Side-chain changes in a minibinder against a Staphylococcus aureus transcription accessory protein

The starting design was a helical minibinder of 81 residues, modelled lying across a largely helical surface of the Staphylococcus aureus transcription accessory protein (S1 RNA-binding domain). The target chain may represent only one domain of that protein.

Target sequence: MQSVEDAIKGAQDIIAEQISDNPKYRTKILKDMYHQGVLTTSKKKNAEDEKGIFEMYYAYSEPIKRIANHRVLAVNRGEKEKVLSVKFEFDTTSVEDFIARQEIIIIM

Starting design: EEDEEADELFDEVVEEAAEKGPPTSEEFFEEIEKLFAKRGPDPEINNKILLLLKKMVKMDEDILPKIVKKLVKKRLKRAKR

Here is the predicted structure of the unmutated complex.
């Protein structure tokens, strides 16, 4: 039983939690996701869509900034009806660099 | 164009909520809703941005912890060298 190693891991988890609570990182993620991200939709496994209302969104992808309001409404409705799964995907490299630079300064 | 106005609204609302911001995603989104209630001039742009933010804030709960764990792993690998 490695109690010292468990204590070190516990401290690392606390540090990670503290980093996760920093509102600057939330802001950075949200901005990068919106400006650089892609909205991707797919049909949920075993979902029923009798009339094919959401068929165009079964395998759909578009930059978040370019998506029209009526498509956002349709995608949200399809998700509420449990027909569509919605993901936002973006390159997290800038966020990773931002966090690494901030935490290097704090630690040293 | 109208998209530029939506982009600026998104950035402004996110920054303003973060400055006054409670720590949880739910409290952060509640502040965003308050900011939109005060604006009110273009309901279509407001609805678009509000709906997107609601989904993005939920997804952020999973994204940031994964990034932090990735960075911690990278730091441990460098320390072994």
């Amino acid at each position: 039983m490695q109690s010292v190693e468990d204590a070190i891991k516990g401290a690392q988890d606390i540090i990670a939690e503290q980093i996760s609570d920093n509102p600057k990182y939330r802001t950075k993620i949200l901005k990068d996701m919106y400006h650089q991200g892609v909205l991707t939709t797919s049909k949920k496994k075993n979902a029923e869509d009798e009339k094919g209302i959401f068929e165009m969104y079964y395998a759909y992808s578009e930059p978040i900034k370019r998506i029209a309001n009526h498509r956002v409404l349709a995608v949200n409705r399809g998700e509420k009806e449990k027909v569509l799964s919605v993901k936002f995907e973006f390159d997290t490299t800038s966020v990773e660099d931002f966090i690494a630079r901030q935490e290097i300064i704090i630690i040293m | 164009e109208e998209d530029e106005e939506a982009d600026e609204l998104f950035d402004e609302v996110v920054e303003e909520a973060a400055e006054k911001g409670p720590p949880t995603s739910e409290e952060f989104f509640e502040e965003i809703e308050k900011l939109f209630a005060k604006r009110g001039p273009d309901p279509e742009i407001n609805n678009k941005i509000l709906l997107l933010l609601k989904k993005m804030v939920k997804m952020d709960e999973d994204i940031l912890p994964k990034i932090v764990k990735k960075l911690v792993k990278k730091r441990l690998k460098r320390a072994k060298r």

All structures and binding changes described here were computed, and none was measured.

Binder helix 1 lay against target T27, L30, K31, Y34 and H35, and F28 of helix 2 met target R26 and L30. The long third helix supplied most of the interface. Its L52 and M56 sat in a nonpolar patch around target F88, while its later turns ran past target I29 toward A16 and I99. Each mutant was compared with the parent, meaning the best design up to that point.

1. M59D was likely a setback for binding. In the parent, M59 of helix 3 rested against target K87 and F88. The mutant could not be placed reliably on the target, so its contacts are unknown. A short, charged aspartate is probably a poor substitute for methionine beside an aromatic ring, even with a lysine nearby.

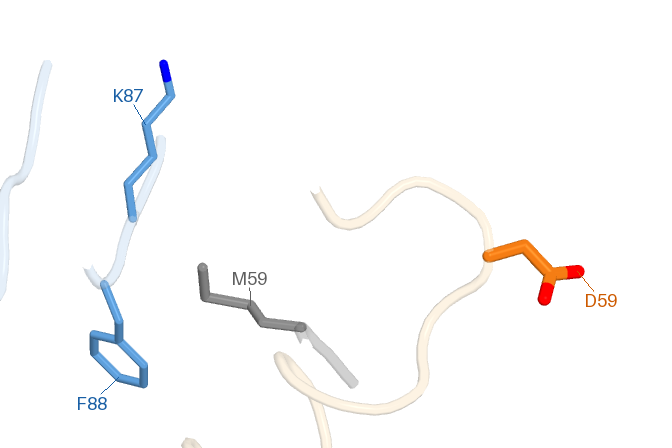
M59D overlaid on the parent's pose near target K87 and F88, with the old side chain gray, the new one orange and target residues blue. Dashes in these pictures mark polar contacts in a single prediction; the text follows the consensus of the predictions, so the two can differ.

2. The V14H mutant showed a predicted loss of affinity. V14, on helix 1, had fitted against target T27 and L30, and with histidine the model found no dependable binding arrangement. The larger, more polar ring may not suit a site occupied by a compact hydrocarbon side chain.

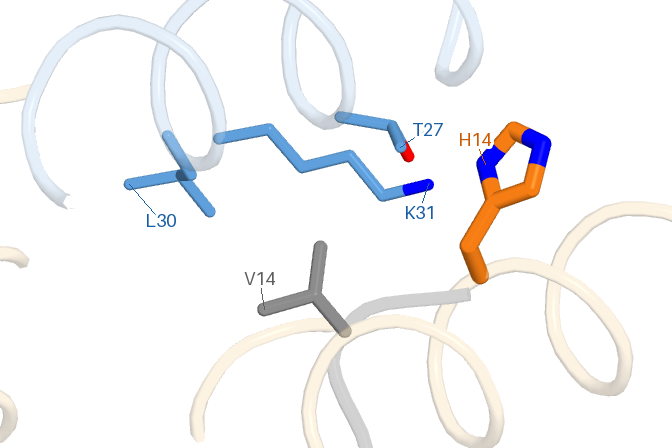
V14H overlaid on the parent's pose, with target T27, L30 and K31.

3. When M56V was introduced, the modelled complex was weaker. M56 reached from the middle of helix 3 to target L30, M33, Y34 and F88. The mutant's placement was uncertain, but valine is short and branches close to the backbone, so it probably could not span this patch as methionine had.

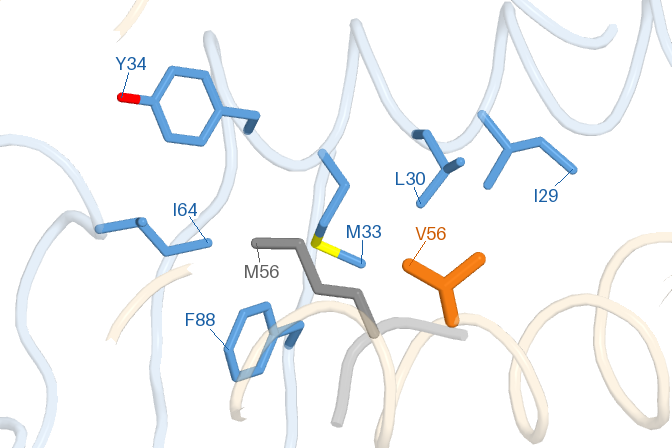
M56V with target L30, M33, Y34 and F88.

4. Predicted binding after L51I was stronger. On helix 3, leucine had contacted target V72, whereas isoleucine touched both V72 and N76. Farther along the helix, binder R75 picked up target I107 and binder L76 picked up target Q12. Moving the branch point apparently improved the fit while preserving nonpolar character. This mutant became the parent.

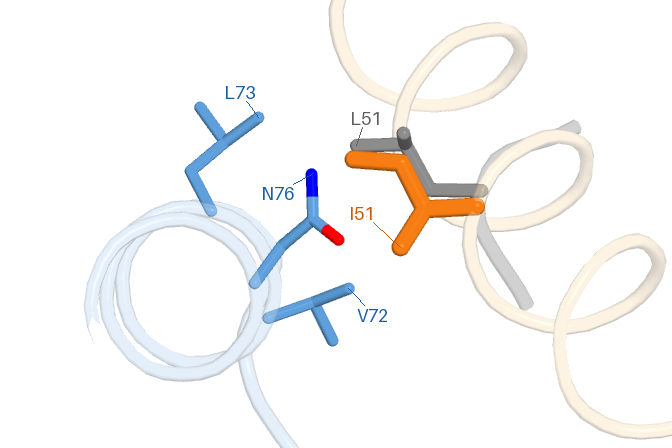
L51I with target V72, L73 and N76.

5. In our computational screen, K48L was predicted to weaken binding greatly. K48, early in helix 3, had donated a hydrogen bond to the backbone of target I67 and lain against I67 and N69. Leucine cannot make that bond, which may explain why no credible complex emerged.

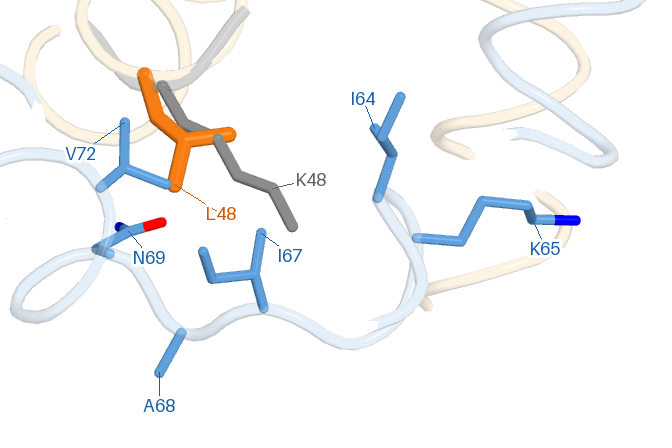
K48L with target I67, N69 and V72.

6. D60A was likely an improvement in affinity. In helix 3, D60 had formed a salt bridge with target R26, and alanine instead sat against target I29. Binder M56 lost contact with target I64, and binder I63 with target I29 and F90, so the contacts did not readily explain the gain. Removing a carboxylate from beside a nonpolar surface may have been worth more than the salt bridge. D60A was carried forward.

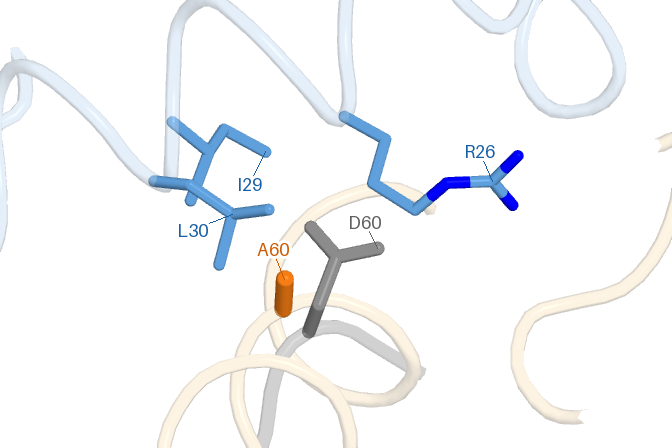
D60A with target R26, I29 and L30.

7. The V57L mutant had about the same predicted affinity as the parent. The longer helix 3 side chain kept target L30 and also reached R26. Binder L53 gained target L30 and binder P23 gained a backbone hydrogen bond to target R26, while binder K70 no longer packed against target E96. Either aliphatic residue seemed acceptable, and the parent was retained.

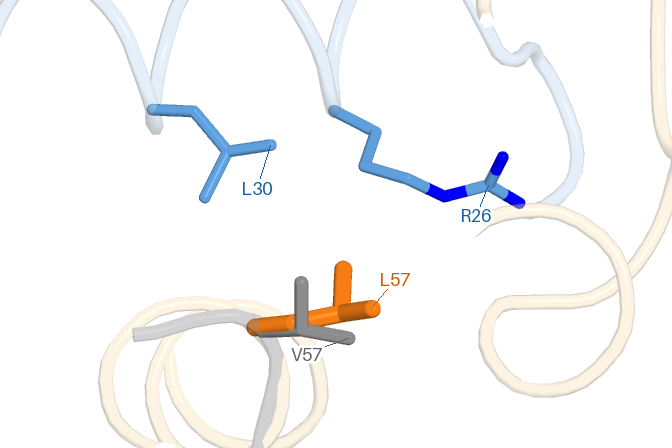
V57L with target R26 and L30.

8. When R75M was introduced, computed binding was essentially no different. Near the end of helix 3, arginine had leaned on target I107, whereas methionine only grazed target E103. Packing elsewhere was gained in some places and lost in others. The position appeared peripheral, and the change was not adopted.

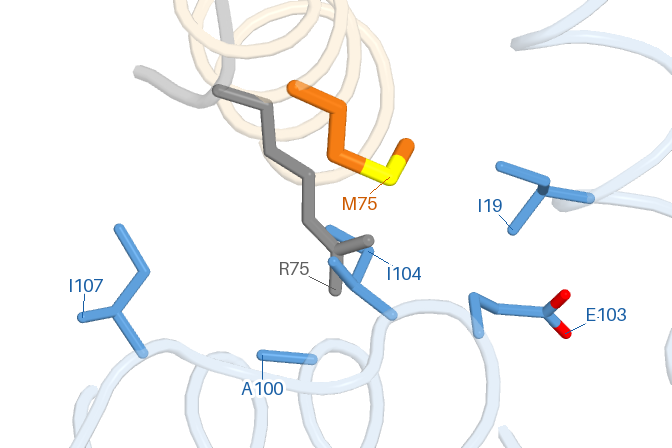
R75M with target E103 and I107.

9. Predicted binding after V14F was weaker. Phenylalanine kept target L30 but exchanged T27 for K31. Binder A18 took up target T27, yet binder F10, D11 and I49 lost their packing with target L30, H35 and Y34, respectively. The ring may have been too bulky for helix 1 to seat as before.

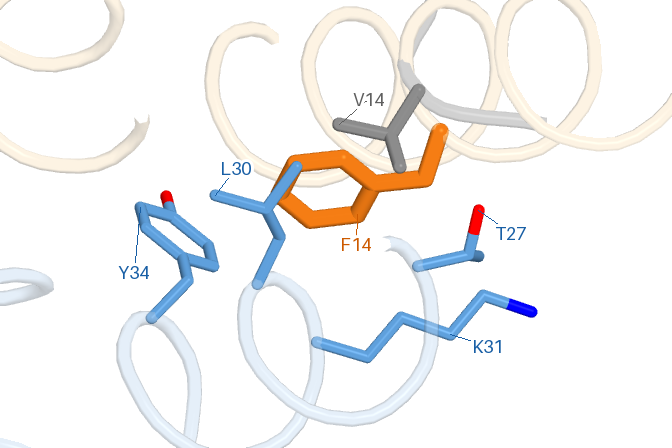
V14F with target T27, L30, K31 and Y34.

10. I49V/K55R/K69Y/L71R was predicted to weaken binding severely. Of these helix 3 residues, V49 no longer held target Y34. R55 kept the salt bridge to target E79 and the contact with F88 and added V86, but lost the hydrogen bond to N76. Y69 lay on target Q12, D13 and A16, where lysine had made only glancing contact. R71 gave up leucine's packing on target E96 and I99 and merely brushed A100 and E103. The loss could not be assigned to any one change.

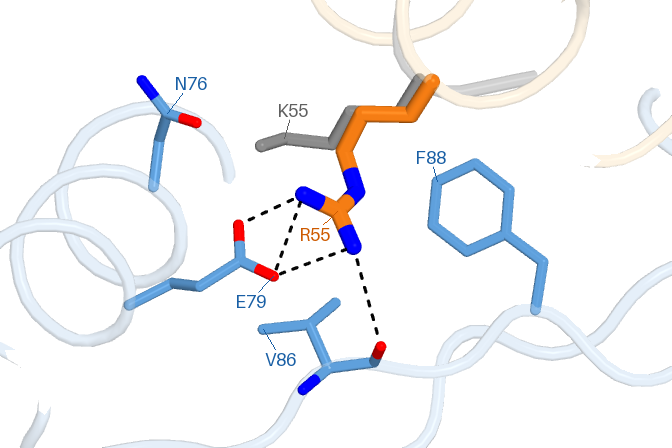
K55R with target N76, E79, V86 and F88.

11. V14M was likely a setback for affinity. Methionine kept target T27 and L30 and added K31. Binder F10 also gained target K31, but binder D11 and E15 stopped packing against it. Together with histidine and phenylalanine, this suggested that position 14 had little room for anything larger than valine, even a flexible side chain.

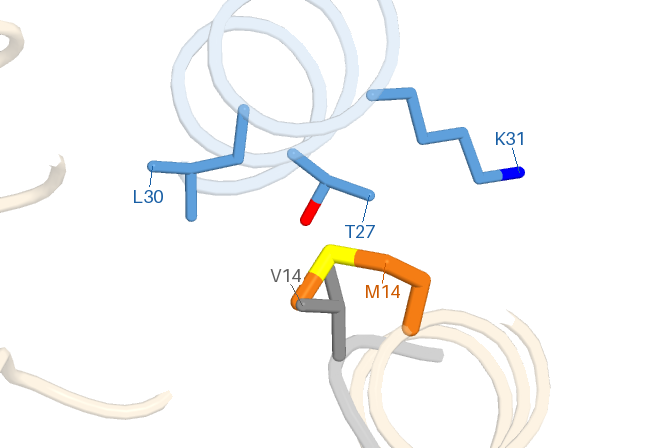
V14M with target T27, L30 and K31.

12. The P23S/I49F/V57L/V72L mutant showed a predicted gain in affinity. In the binder loop after helix 1, P23 had only skimmed target R26, whereas S23 formed a backbone hydrogen bond with it. On helix 3, F49 and L57 kept their predecessors' partners, target Y34 and L30, and L72 added target I15 to Q12. Binder P22 and F28 also gained target P23, although a few contacts elsewhere lapsed. V57L had been neutral alone, but the source of the gain was not isolated. All four changes entered the parent.

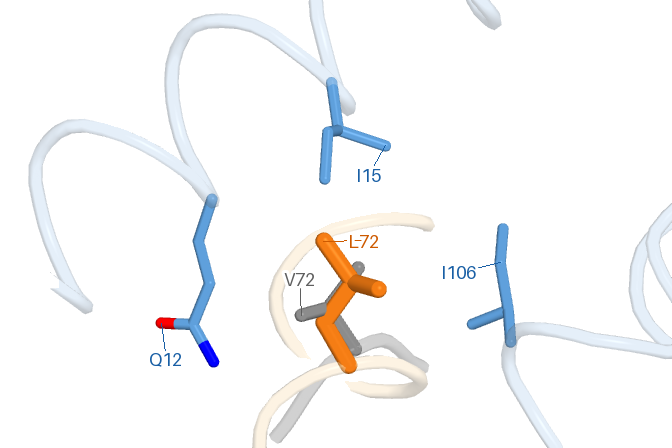
V72L with target Q12 and I15.

13. When V14L/F28W/L52K/M59K was introduced, the modelled complex was weaker. L14 added target K31 and a backbone hydrogen bond to T27, while W28 kept target R26 and L30 but lost P23. K52 abandoned leucine's packing on target V72 and F88 and bonded to the backbone of target I64, K65 and I67. Binder K48 lost its own bond to that stretch. K59 kept target F88 and added M33. Two new charges near a nonpolar patch were a plausible cost, though the four changes were not separated.

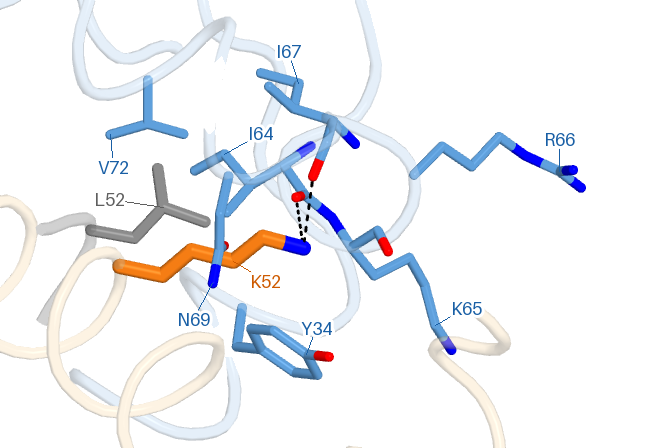
L52K with target I64, K65, I67 and V72.

14. Predicted binding after L64G was weaker. L64 of helix 3 had nestled against target S20, Y25 and I29, and glycine made only faint contact with S20 and I29. Binder I63 also lost target I29, and the binder loop lost its contacts with target P23 and R26. Glycine probably left the site unfilled and may have loosened the helix.

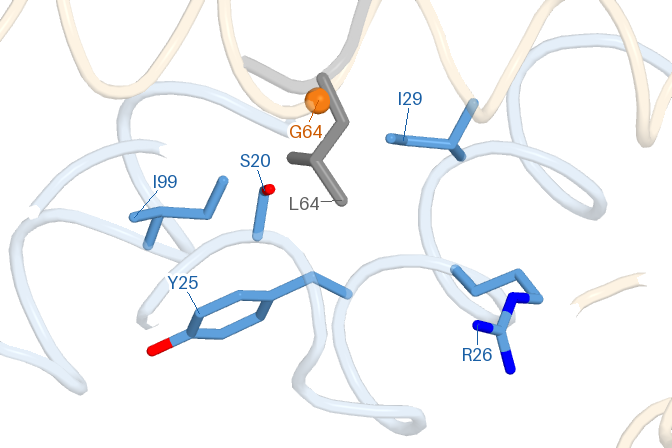
L64G with target S20, Y25 and I29.

15. F49W was predicted to weaken binding. Phenylalanine had packed against target Y34, but tryptophan scarcely reached it. Binder F10 lost target L30 and binder F28 lost target P23, while binder K69 gained target Q12. The larger ring apparently could not adopt an equally useful orientation.

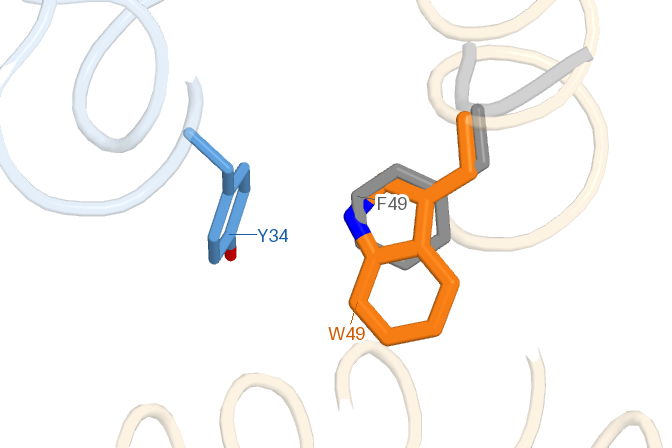
F49W with target Y34.

16. L52F was likely a major setback for binding. Phenylalanine kept target V72 and F88 and extended to L39. However, the distant contacts of binder P22, S23 and F28 with target P23 and R26 disappeared. The ring may have overfilled the pocket and shifted the binder, although the contacts alone did not account for so large a loss.

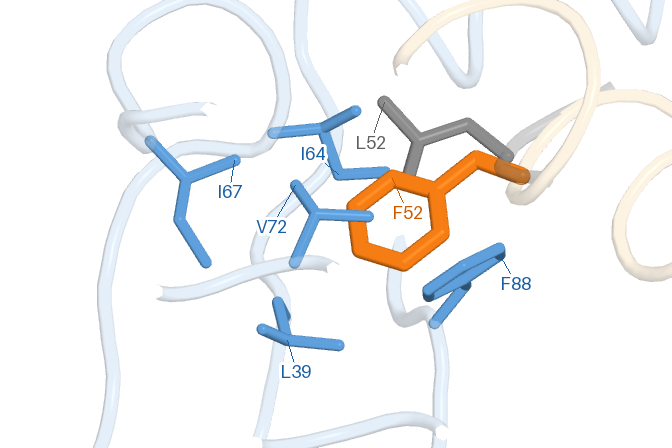
L52F with target L39, V72 and F88.

17. The L64F mutant showed a predicted loss of affinity. Phenylalanine retained target S20, Y25 and I29 and added I99, but binder S23 lost its bond to target R26 and binder F28 lost target P23. Since glycine had also fared worse, the site seemed to prefer an intermediate size.

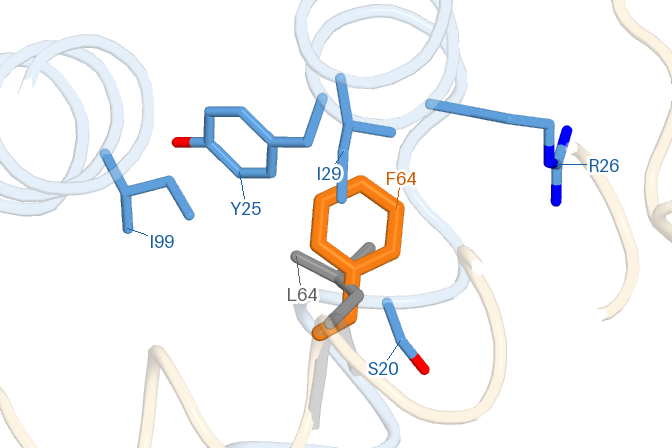
L64F with target S20, Y25, I29 and I99.

18. When I45L was introduced, the modelled complex was tighter. Neither residue, near the start of helix 3, made lasting contact with the target. Elsewhere, binder S23 gained target D21 and binder L64 gained target R26. Any benefit was presumably indirect, perhaps because leucine suits a helix better than isoleucine does. The change was kept.

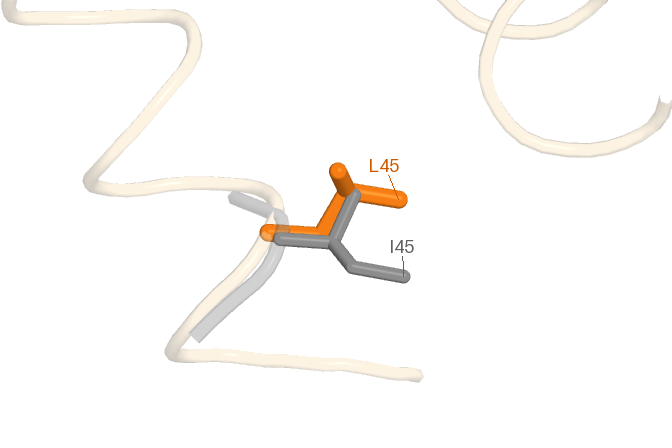
I45L, with no target residue close enough to be drawn.

19. Predicted binding after M56H/A60I/K69E/L71F was much weaker, and no trustworthy complex was obtained. In the parent, M56 had covered target L30, M33, Y34, I64 and F88, and A60 had touched target I29. K69 had formed a salt bridge with target D13, and L71 had lain on target E96, I99 and A100. A polar ring in the central patch, like charges facing each other, or crowding at 60 and 71 could each have contributed.

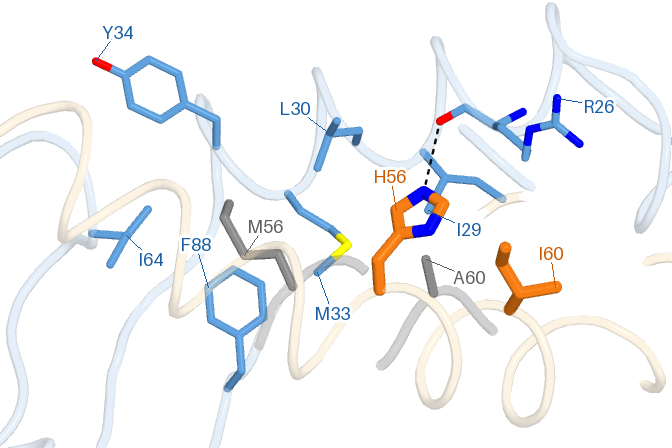
M56H/A60I with target I29, L30, M33, Y34 and F88.

The best design was mutant 18, which carried P23S/I45L/I49F/L51I/V57L/D60A/V72L. Its predicted binding was far better than that of the starting design, and its interface was modelled with confidence.

Final design: EEDEEADELFDEVVEEAAEKGPSTSEEFFEEIEKLFAKRGPDPELNNKFLILLKKMLKMAEDILPKIVKKLLKKRLKRAKR

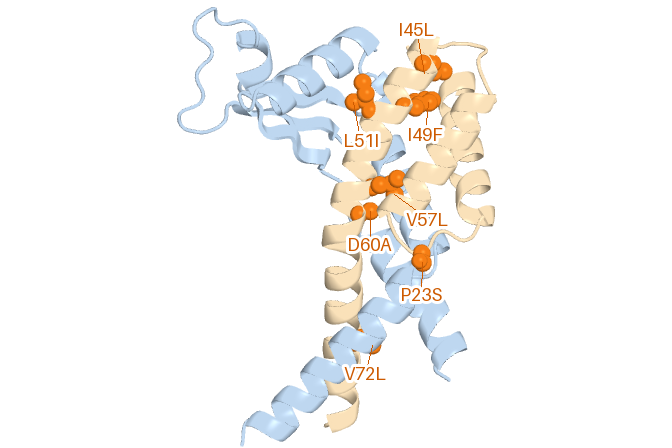
The final complex, with the target pale blue, the binder pale orange and side chains that differ from the start shown as orange spheres.

The predictions favored a closely sized nonpolar face on binder helix 3. Its main positions were M56, long and flexible across target L30, M33, Y34 and F88; L52 against target V72 and F88; M59 beside target F88; and L64 against target S20, Y25 and I29. Isoleucine was preferred to leucine at binder position 51, alanine to aspartate at 60, and leucine to isoleucine at 45, off the interface. On helix 1, the compact V14 suited target T27 and L30 better than any replacement tried.

Among polar contacts, the best supported was the bond from binder K48 to the backbone of target I67. The final model also paired binder D7, E15, K55, E61, K69 and K70 with target K65, K31, E79, R26, D13 and E96, respectively, though none of these salt bridges was tested alone. Binder S23, F49 and L72 were favored only as part of a group, and positions 57 and 75 tolerated the alternatives tried.

The predictions argued against extra bulk at binder position 14, phenylalanine at 52 or 64, tryptophan at 49, shortening at 56 or 64, aspartate at 59 and leucine at 48. Larger side chains often touched more of the target yet lowered predicted affinity, so the model appeared to favor residues that filled their own site without disturbing the rest of the interface.